Biochemist: Which surface of our target, a ChsH2 C-terminal OB-fold domain-containing protein from Actinomycetota, does the antibody Fv cover?

The target sequence: MPDPRPQVDTSEGPLVVGVKCRSCRHPMATPRPVCAACGGQVEEAGFGPTGTVYASTVVRIAVGDRTPPYALAYVDLDDGPRILAHVAGAEVSAPAVESRVRLLAPRDGDVVVEVVA

The starting Fv: VH: QVQLQQSGPRLVRPSQTLSLTCAISGDSIPSSNSRDSWIRQSPSRGLEWLGRTGSILFPSNDYAVSVKSRITVNPDTSRNQFTLQLNSVTPEDTALYYCARSQFKRPGSTLNAFYYWGQGTLVTVSS VL: QSALTQPASVSGSPGQSITISCTGTSSDIDRYDNYNWYQQHPDKAPKVLLYENKRRPSGVSSRFSGSKSGNTASLTISGLQAEDQADYHCSSLADGNQIVFGGGTKLTVL

The predicted pose of the binder on its target:
């Protein structure tokens, strides 16, 4: 199984490096052989750095090597796609739905966001 | 600041291999937001893309159909450079050769725009 | 010939507006709608002028604008200045990860 986590480029500010469909413009956070929406060819694209929390939770049970508690969020990046990210500084309570966030540098391969005011 | 510096011979005999090198400073190969290409320019054909390195997401090189049988582009991550080898050259391969880096600059943008160019090397193929 | 067709030359007087066309001539070019434009002064490498049909990089004057209709991309230069005298190239990505350039347009400022 390839690593399901999106790559984040920090060289010109944090952006998720994924693909976009050349035909229908569907954004995808990780590479796929063809567009998930229409089957067309894809090309590399960068996404972010800002987005909106779609859903969030605090993980309180140890899973793998991660030490609870920590917050996870599904984040809709402004140009798409939806990603799963850790929320920095939110170990006790997860950010509210529709909170604005921005990407940070990844941490141990994990995508990280922080709430913006 | 990303900079591309070219080196290589300016005169090559017909049937030999043209070899050029492009050294990159200010960023690395591979890069998560870039690919590196060779592009040549002549009065008769204008700008002509020849090939590009793979990326972190798509590691295979891409080559122009017109030269695919004769071209190799080789990244060298340890020296932070990439090379062009064009085999079996003829006088029709006489051109100004550029290395160039394409990069995405904005959310949702793609890797097809060439933002950084080397200084160019005029290569003459002649006996 | 190139799969992207540009006029060989255009001319205009200072202060006028001019438009340079770039037309896809094959079905694989026609299916994709991301065109880039480059300006090239004599003895210099090309410089990105527009990407994704109409977007300007930082530092490019708002006098340069772009559009696309069907298989034709257009670059418009308003308020023409002497410094705009240069060669202009369009490019696009075609099927099979082929990057193609138009034949180029020489702009003369009269």
């Amino acid at each position: 199984m390839p690593d399901p986590r999106p790559q984040v480029d920090t060289s010109e500010g944090p952006l998720v490096v994924g693909v976009k469909c050349r035909s229908c413009r569907h954004p995808m956070a990780t590479p796929r052989p063809v567009c998930a929406a229409c089957g067309g060819q894809v090309e590399e694209a960068g996404f972010g750095p800002t987005g909106t929390v779609y859903a969030s939770t605090v993980v309180r049970i140890a899973v793998g090597d991660r030490t609870p508690p920590y917050a996870l969020a599904y984040v809709d990046l402004d140009d798409g796609p939806r990603i799963l990210a850790h929320v920095a500084g939110a170990e006790v309570s997860a950010p509210a739905v529709e909170s604005r966030v921005r990407l940070l540098a990844p941490r141990d391969g994990d995508v990280v966001v922080e709430v913006v005011a | 600041q990303v900079q591309l510096q070219q080196s290589g011979p300016r005169l090559v005999r017909p049937s030999q291999t043209l070899s050029l090198t492009c050294a990159i400073s200010g960023d690395s190969i591979p890069s998560s937001n870039s690919r590196d290409s060779w592009i040549r320019q002549s009065p008769s054909r204008g700008l002509e893309w020849l090939g590009r390195t793979g990326s972190i997401l798509f590691p295979s090189n891409d080559y122009a159909v017109s030269v695919k049988s004769r071209i190799t582009v080789n990244p060298d991550t340890s020296r932070n450079q990439f090379t062009l080898q064009l085999n079996s050259v003829t006088p029709e391969d006489t051109a100004l050769y550029y290395c160039a880096r394409s990069q995405f600059k904005r959310p949702g943008s793609t890797l097809n725009a060439f933002y950084y160019w080397g200084q160019g090397t005029l290569v003459t193929v002649s006996s | 010939q190139s799969a992207l067709t540009q006029p060989a030359s255009v001319s205009g007087s200072p202060g006028q507006s001019i438009t340079i066309s770039c037309t896809g001539t094959s079905s694989d070019i026609d299916r994709y709608d991301n065109y880039n434009w480059y300006q090239q002064h004599p003895d210099k490498a090309p410089k990105v002028l527009l990407y994704e049909n109409k977007r300007r990089p930082s530092g490019v004057s708002s006098r340069f604008s772009g559009s696309k209709s069907g298989n034709t991309a257009s670059l418009t230069i308003s308020g023409l200045q002497a410094e705009d005298q240069a060669d202009y190239h369009c490019s696009s990505l075609a099927d099979g990860n082929q990057i193609v350039f138009g034949g180029g347009t020489k702009l003369t400022v009269l």

Structural biologist: It covers several strands and their adjoining loops, where nonpolar residues lie beside charged ones. All structures and outcomes here are computed, not measured. H: and L: mark the antibody's heavy and light chains, target residues have no prefix, and numbering is sequential along each chain.

Biochemist: Let's call the best design so far the reference, beginning with this Fv. What does the swap L:N97K do?

Structural biologist: L:N97, in CDR-L3, has no steady contact with the target, and the modelled interface is essentially unchanged. The lysine only grazes Q41, probably too little to matter. H:N112 loses its hydrogen bond to E43 at no evident net cost. The reference stays.

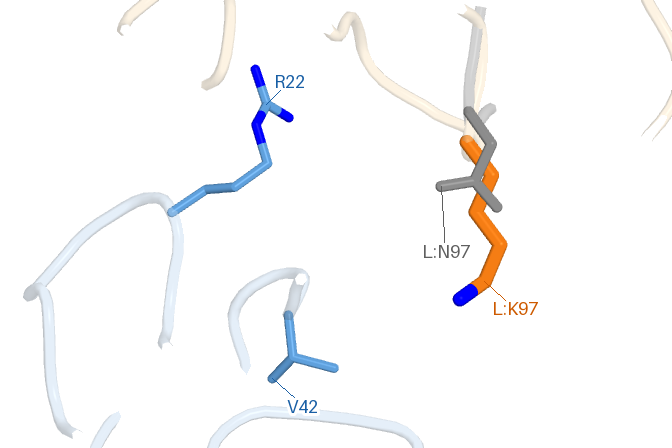
L:N97K, with the old side chain in gray, the new one in orange, and target residues R22 and V42 in blue. Only one of the repeated predictions is pictured each time, with dashes for its possible hydrogen bonds; some don't hold up in repeat predictions, and the text doesn't count them.

Biochemist: What about H:F58R with H:Y116N?

Structural biologist: H:F58, in CDR-H2, rests against V19, P31 and E44, while H:Y116, in CDR-H3, makes no lasting contact. The pair is predicted to destabilize the complex. The arginine still meets E44 and hydrogen-bonds to the R32 backbone, but leaves V19 and P31. The asparagine stays unengaged, and the H:N112 bond to E43 goes. Lost nonpolar contact is a plausible cause, though neither swap is isolated.

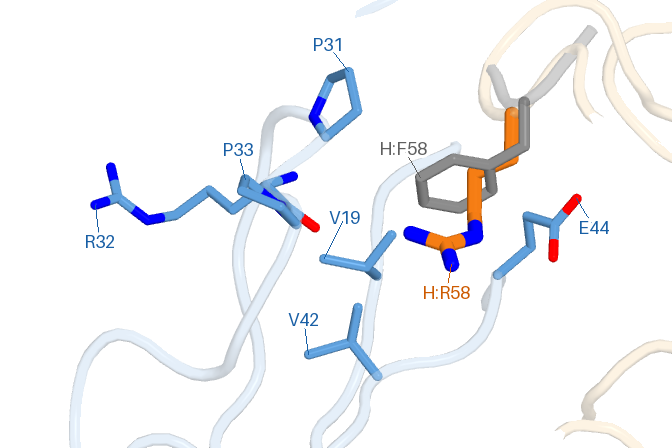
H:F58R near target residues V19, P31, R32 and E44.

Biochemist: And H:S55T together with H:F104Y?

Structural biologist: H:S55, in CDR-H2, hydrogen-bonds to E44. H:F104, in CDR-H3, lies across L15, V17, A45 and G46. The modelled interface deteriorates sharply. The antibody cannot be placed reliably, so I can't describe new contacts or divide the blame.

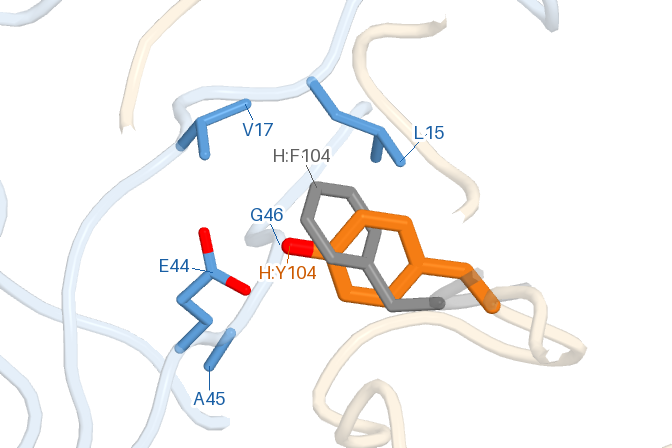
H:F104Y beside target residues L15, V17, A45 and G46.

Biochemist: Suppose H:F104Y comes with H:L111I instead.

Structural biologist: H:L111, also in CDR-H3, leans on E44, next to the patch under H:F104. This combination is predicted to destabilize the complex, though less severely, and its geometry is again uncertain. Both designs contain the tyrosine, whose hydroxyl may suit that nonpolar patch poorly, but neither tests it alone.

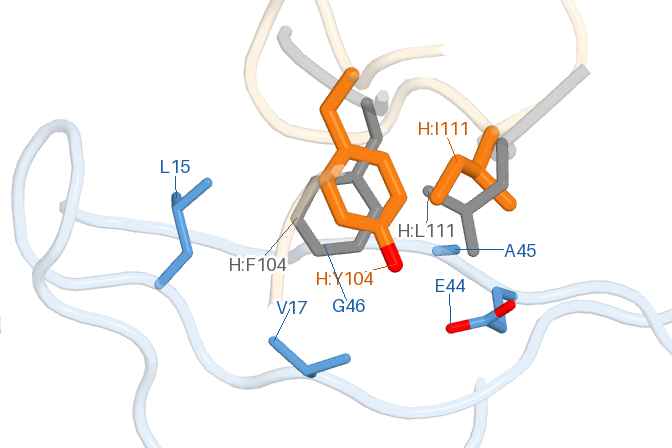
H:F104Y and H:L111I with target residues L15, V17, E44, A45 and G46.

Biochemist: What does H:F104S do by itself?

Structural biologist: It removes the ring covering L15, V17, A45 and G46, and the modelled interface deteriorates greatly. No trustworthy arrangement emerges, but a small polar serine presumably can't replace a broad hydrophobic surface.

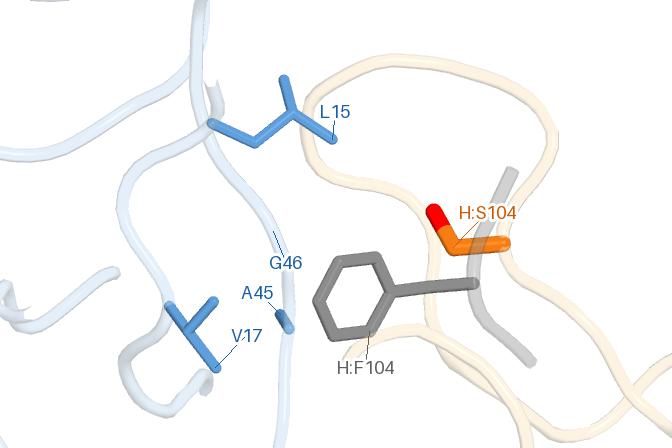
H:F104S with target residues L15, V17, A45 and G46.

Biochemist: And H:F104T?

Structural biologist: Replacing the same ring with threonine is predicted to destabilize the complex strongly, again leaving the placement unresolved. An extra methyl group apparently falls well short of what phenylalanine supplies.

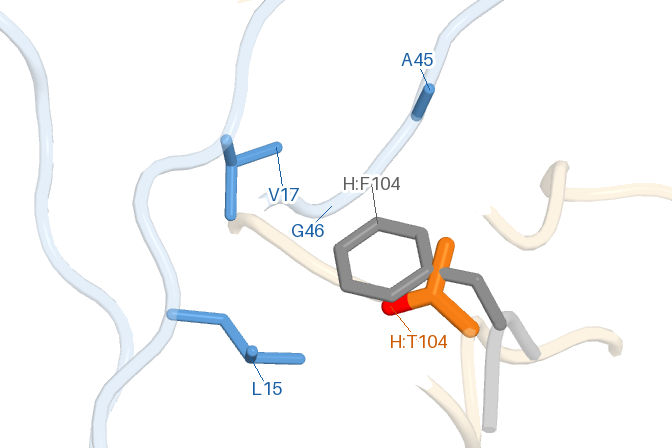
H:F104T against target residues L15, V17, A45 and G46.

Biochemist: How does H:S55Y fare alongside L:L93Y?

Structural biologist: H:S55 bonds to E44, and L:L93, in CDR-L3, contacts R22 and hydrogen-bonds to it through its own backbone. The modelled interface deteriorates. The bulkier rings might crowd these sites, but the structure is too uncertain to show that.

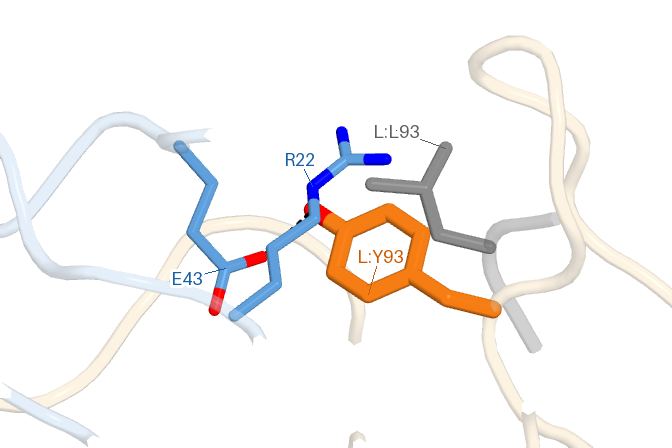
L:L93Y near target residues R22 and E43.

Biochemist: What happens with H:F58W?

Structural biologist: This enlarges the ring touching V19, P31 and E44, and is predicted to destabilize the complex. Without dependable new contacts, I can only infer that being aromatic isn't enough here, and that size or shape matters too.

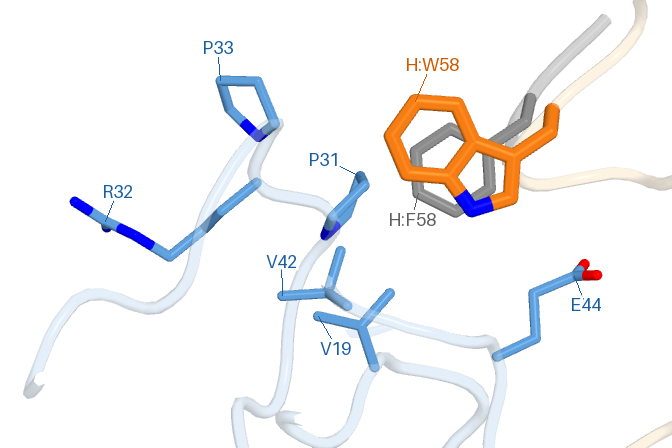
H:F58W among target residues V19, P31, V42 and E44.

Biochemist: And H:S55N alone?

Structural biologist: The serine's partner is E44, and with asparagine the modelled interface deteriorates. Yet the new side chain also hydrogen-bonds to E44, and H:Q103 gains a hydrogen bond to E12, so the contacts don't explain the result. The starting Fv is still the reference.

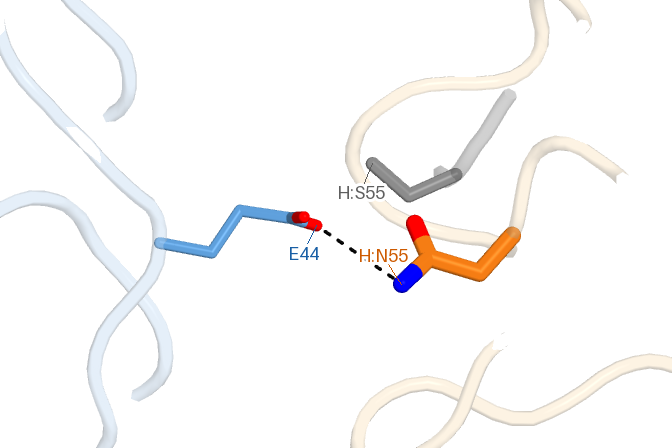
H:S55N beside target residue E44.

Biochemist: What about H:P107N?

Structural biologist: H:P107, in CDR-H3, sits against G48. The swap is predicted to stabilize the complex, and this design becomes the reference. H:N107 makes a backbone-to-backbone hydrogen bond with G48, H:S109 does likewise with G46, and L:R55 gains a salt bridge to D79, although H:F58 slips off P31. Proline lacks a backbone NH and restricts the chain, so replacing it probably lets the loop pair better with the target's backbone.

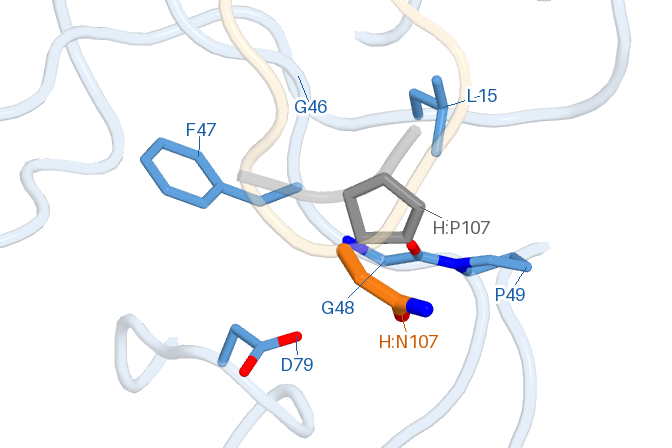
H:P107N with target residues G46, G48, P49 and D79.

Biochemist: With H:P107N carried forward, what does H:L111E do?

Structural biologist: The leucine lies against E44, and the modelled interface deteriorates markedly on replacing it. The glutamate puts a negative charge close to that of E44, so repulsion is the likely cause. The salt bridge from L:R55 to D79 also disappears.

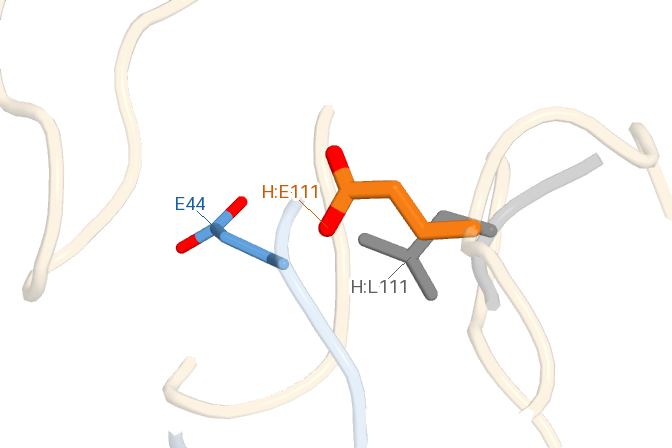
H:L111E next to target residue E44.

Biochemist: How about H:I56F with H:L57V?

Structural biologist: Both are in CDR-H2, where H:I56 has no consistent target contact and H:L57 touches V17, P31 and E44 in the reference. The modelled interface improves, so both swaps join H:P107N in a new reference. The phenylalanine doesn't engage the target either, and the valine keeps P31 and E44 but gives up V17. Those contacts don't account for the gain. The loop may settle more comfortably, but neither swap can take the credit alone.

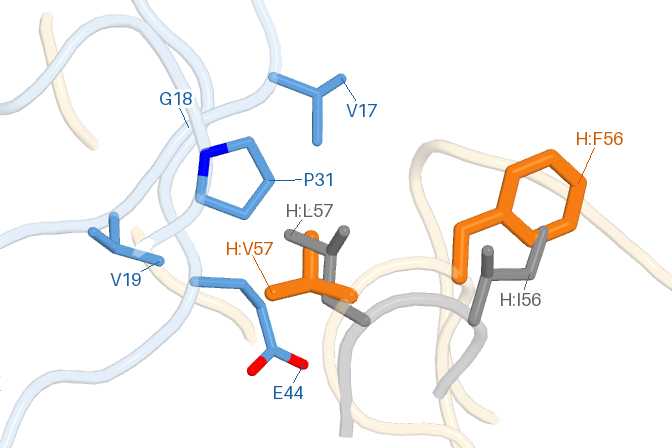
H:I56F and H:L57V with target residues V17, P31 and E44.

Biochemist: On that reference, what comes of H:S32I plus H:T110S?

Structural biologist: H:S32, in CDR-H1, touches D9 and hydrogen-bonds to it, while H:T110, in CDR-H3, rests on E43. Together the swaps are predicted to destabilize the complex. The isoleucine contacts V8, D9 and V17 without that hydrogen bond, and the new serine merely brushes E43 and E44. H:F58 reaches V42 and H:N107 rearranges its bonding to G48, while H:N112 loses its bond to E43 and L:E52 its salt bridge to K20. The lost polar interactions may outweigh the added packing.

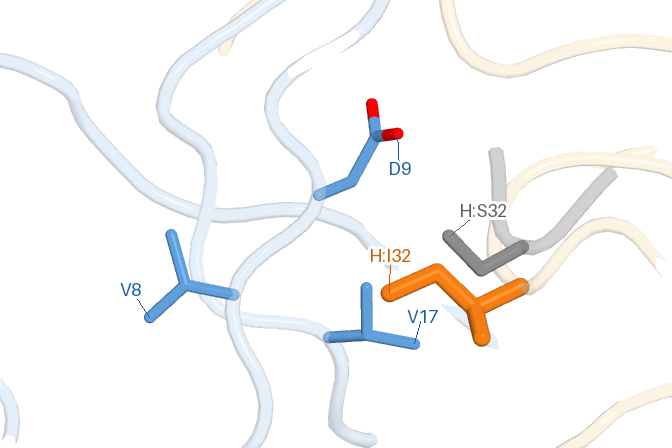
H:S32I near target residues V8, D9 and V17.

Biochemist: What do H:S109G and H:L111D do together?

Structural biologist: H:S109, in CDR-H3, pairs backbone to backbone with G46, and H:L111 touches E44. The swaps are predicted to destabilize the complex severely. Glycine keeps the backbone bond, but aspartate sets a negative charge beside E44. H:F58 and H:N112 lose their E43 contacts, and L:R55 its bridge to D79. The resemblance to H:L111E suggests repulsion, though the glycine could contribute.

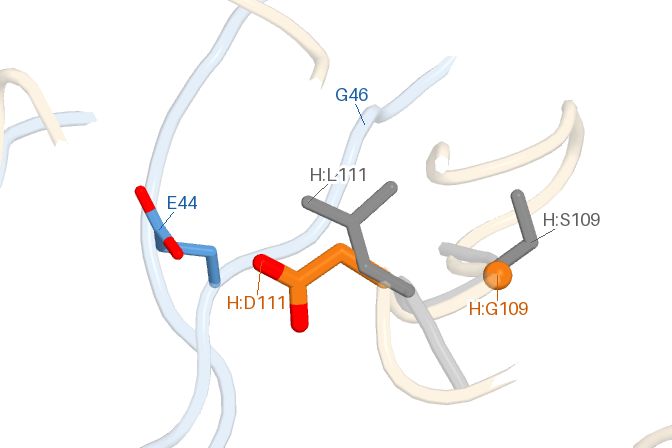
H:S109G and H:L111D with target residues E44 and G46.

Biochemist: And H:T110S on its own?

Structural biologist: This takes a methyl group from the residue resting on E43, and the modelled interface deteriorates steeply. The serine hydrogen-bonds to E43, H:N112 stops doing so, and H:F58 gains contact with V42. Threonine's branched shape may both cover E43 and steady the loop. Since this swap fares worse alone than with H:S32I, the isoleucine can't simply be blamed for that earlier result.

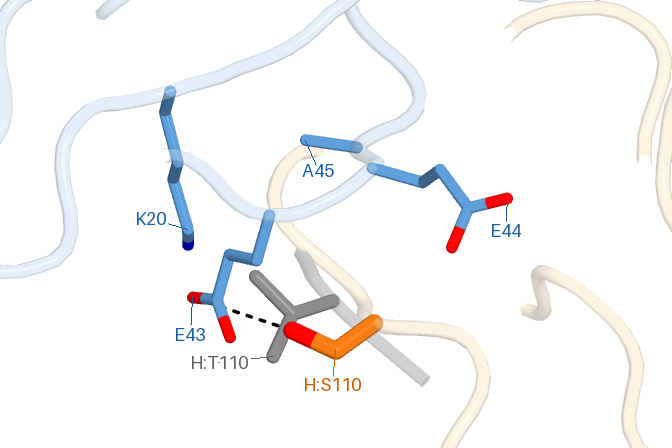
H:T110S near target residues K20, E43, E44 and A45.

Biochemist: Which design is best overall?

Structural biologist: The one carrying H:I56F, H:L57V and H:P107N. Its modelled interface improves greatly on the start, though confidence in that structure is only moderate.

Its sequence: VH: QVQLQQSGPRLVRPSQTLSLTCAISGDSIPSSNSRDSWIRQSPSRGLEWLGRTGSFVFPSNDYAVSVKSRITVNPDTSRNQFTLQLNSVTPEDTALYYCARSQFKRNGSTLNAFYYWGQGTLVTVSS VL: QSALTQPASVSGSPGQSITISCTGTSSDIDRYDNYNWYQQHPDKAPKVLLYENKRRPSGVSSRFSGSKSGNTASLTISGLQAEDQADYHCSSLADGNQIVFGGGTKLTVL

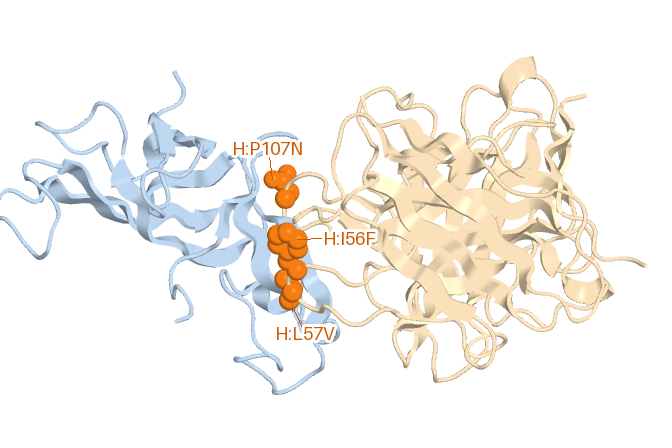
The final complex, with the target pale blue, the antibody pale orange, and the side chains changed by H:I56F, H:L57V and H:P107N as orange spheres.

Biochemist: So what does this target want from a binder?

Structural biologist: The predictions favor a CDR-H3 with phenylalanine at H:104 over V17, A45 and G46, and a backbone at H:107 to H:109 free to pair with G46 and G48. They favor threonine at H:110 against E43 and leucine at H:111 against E44. In CDR-H2 they prefer a small serine at H:55 bonding to E44, phenylalanine at H:58 against V19, and H:F56 with H:V57 as a pair. Salt bridges from H:R35 to E44, L:E52 to K20 and L:R55 to D79 accompany these contacts. Above all, they argue against small polar residues at H:104, serine at H:110 and negative charge at H:111.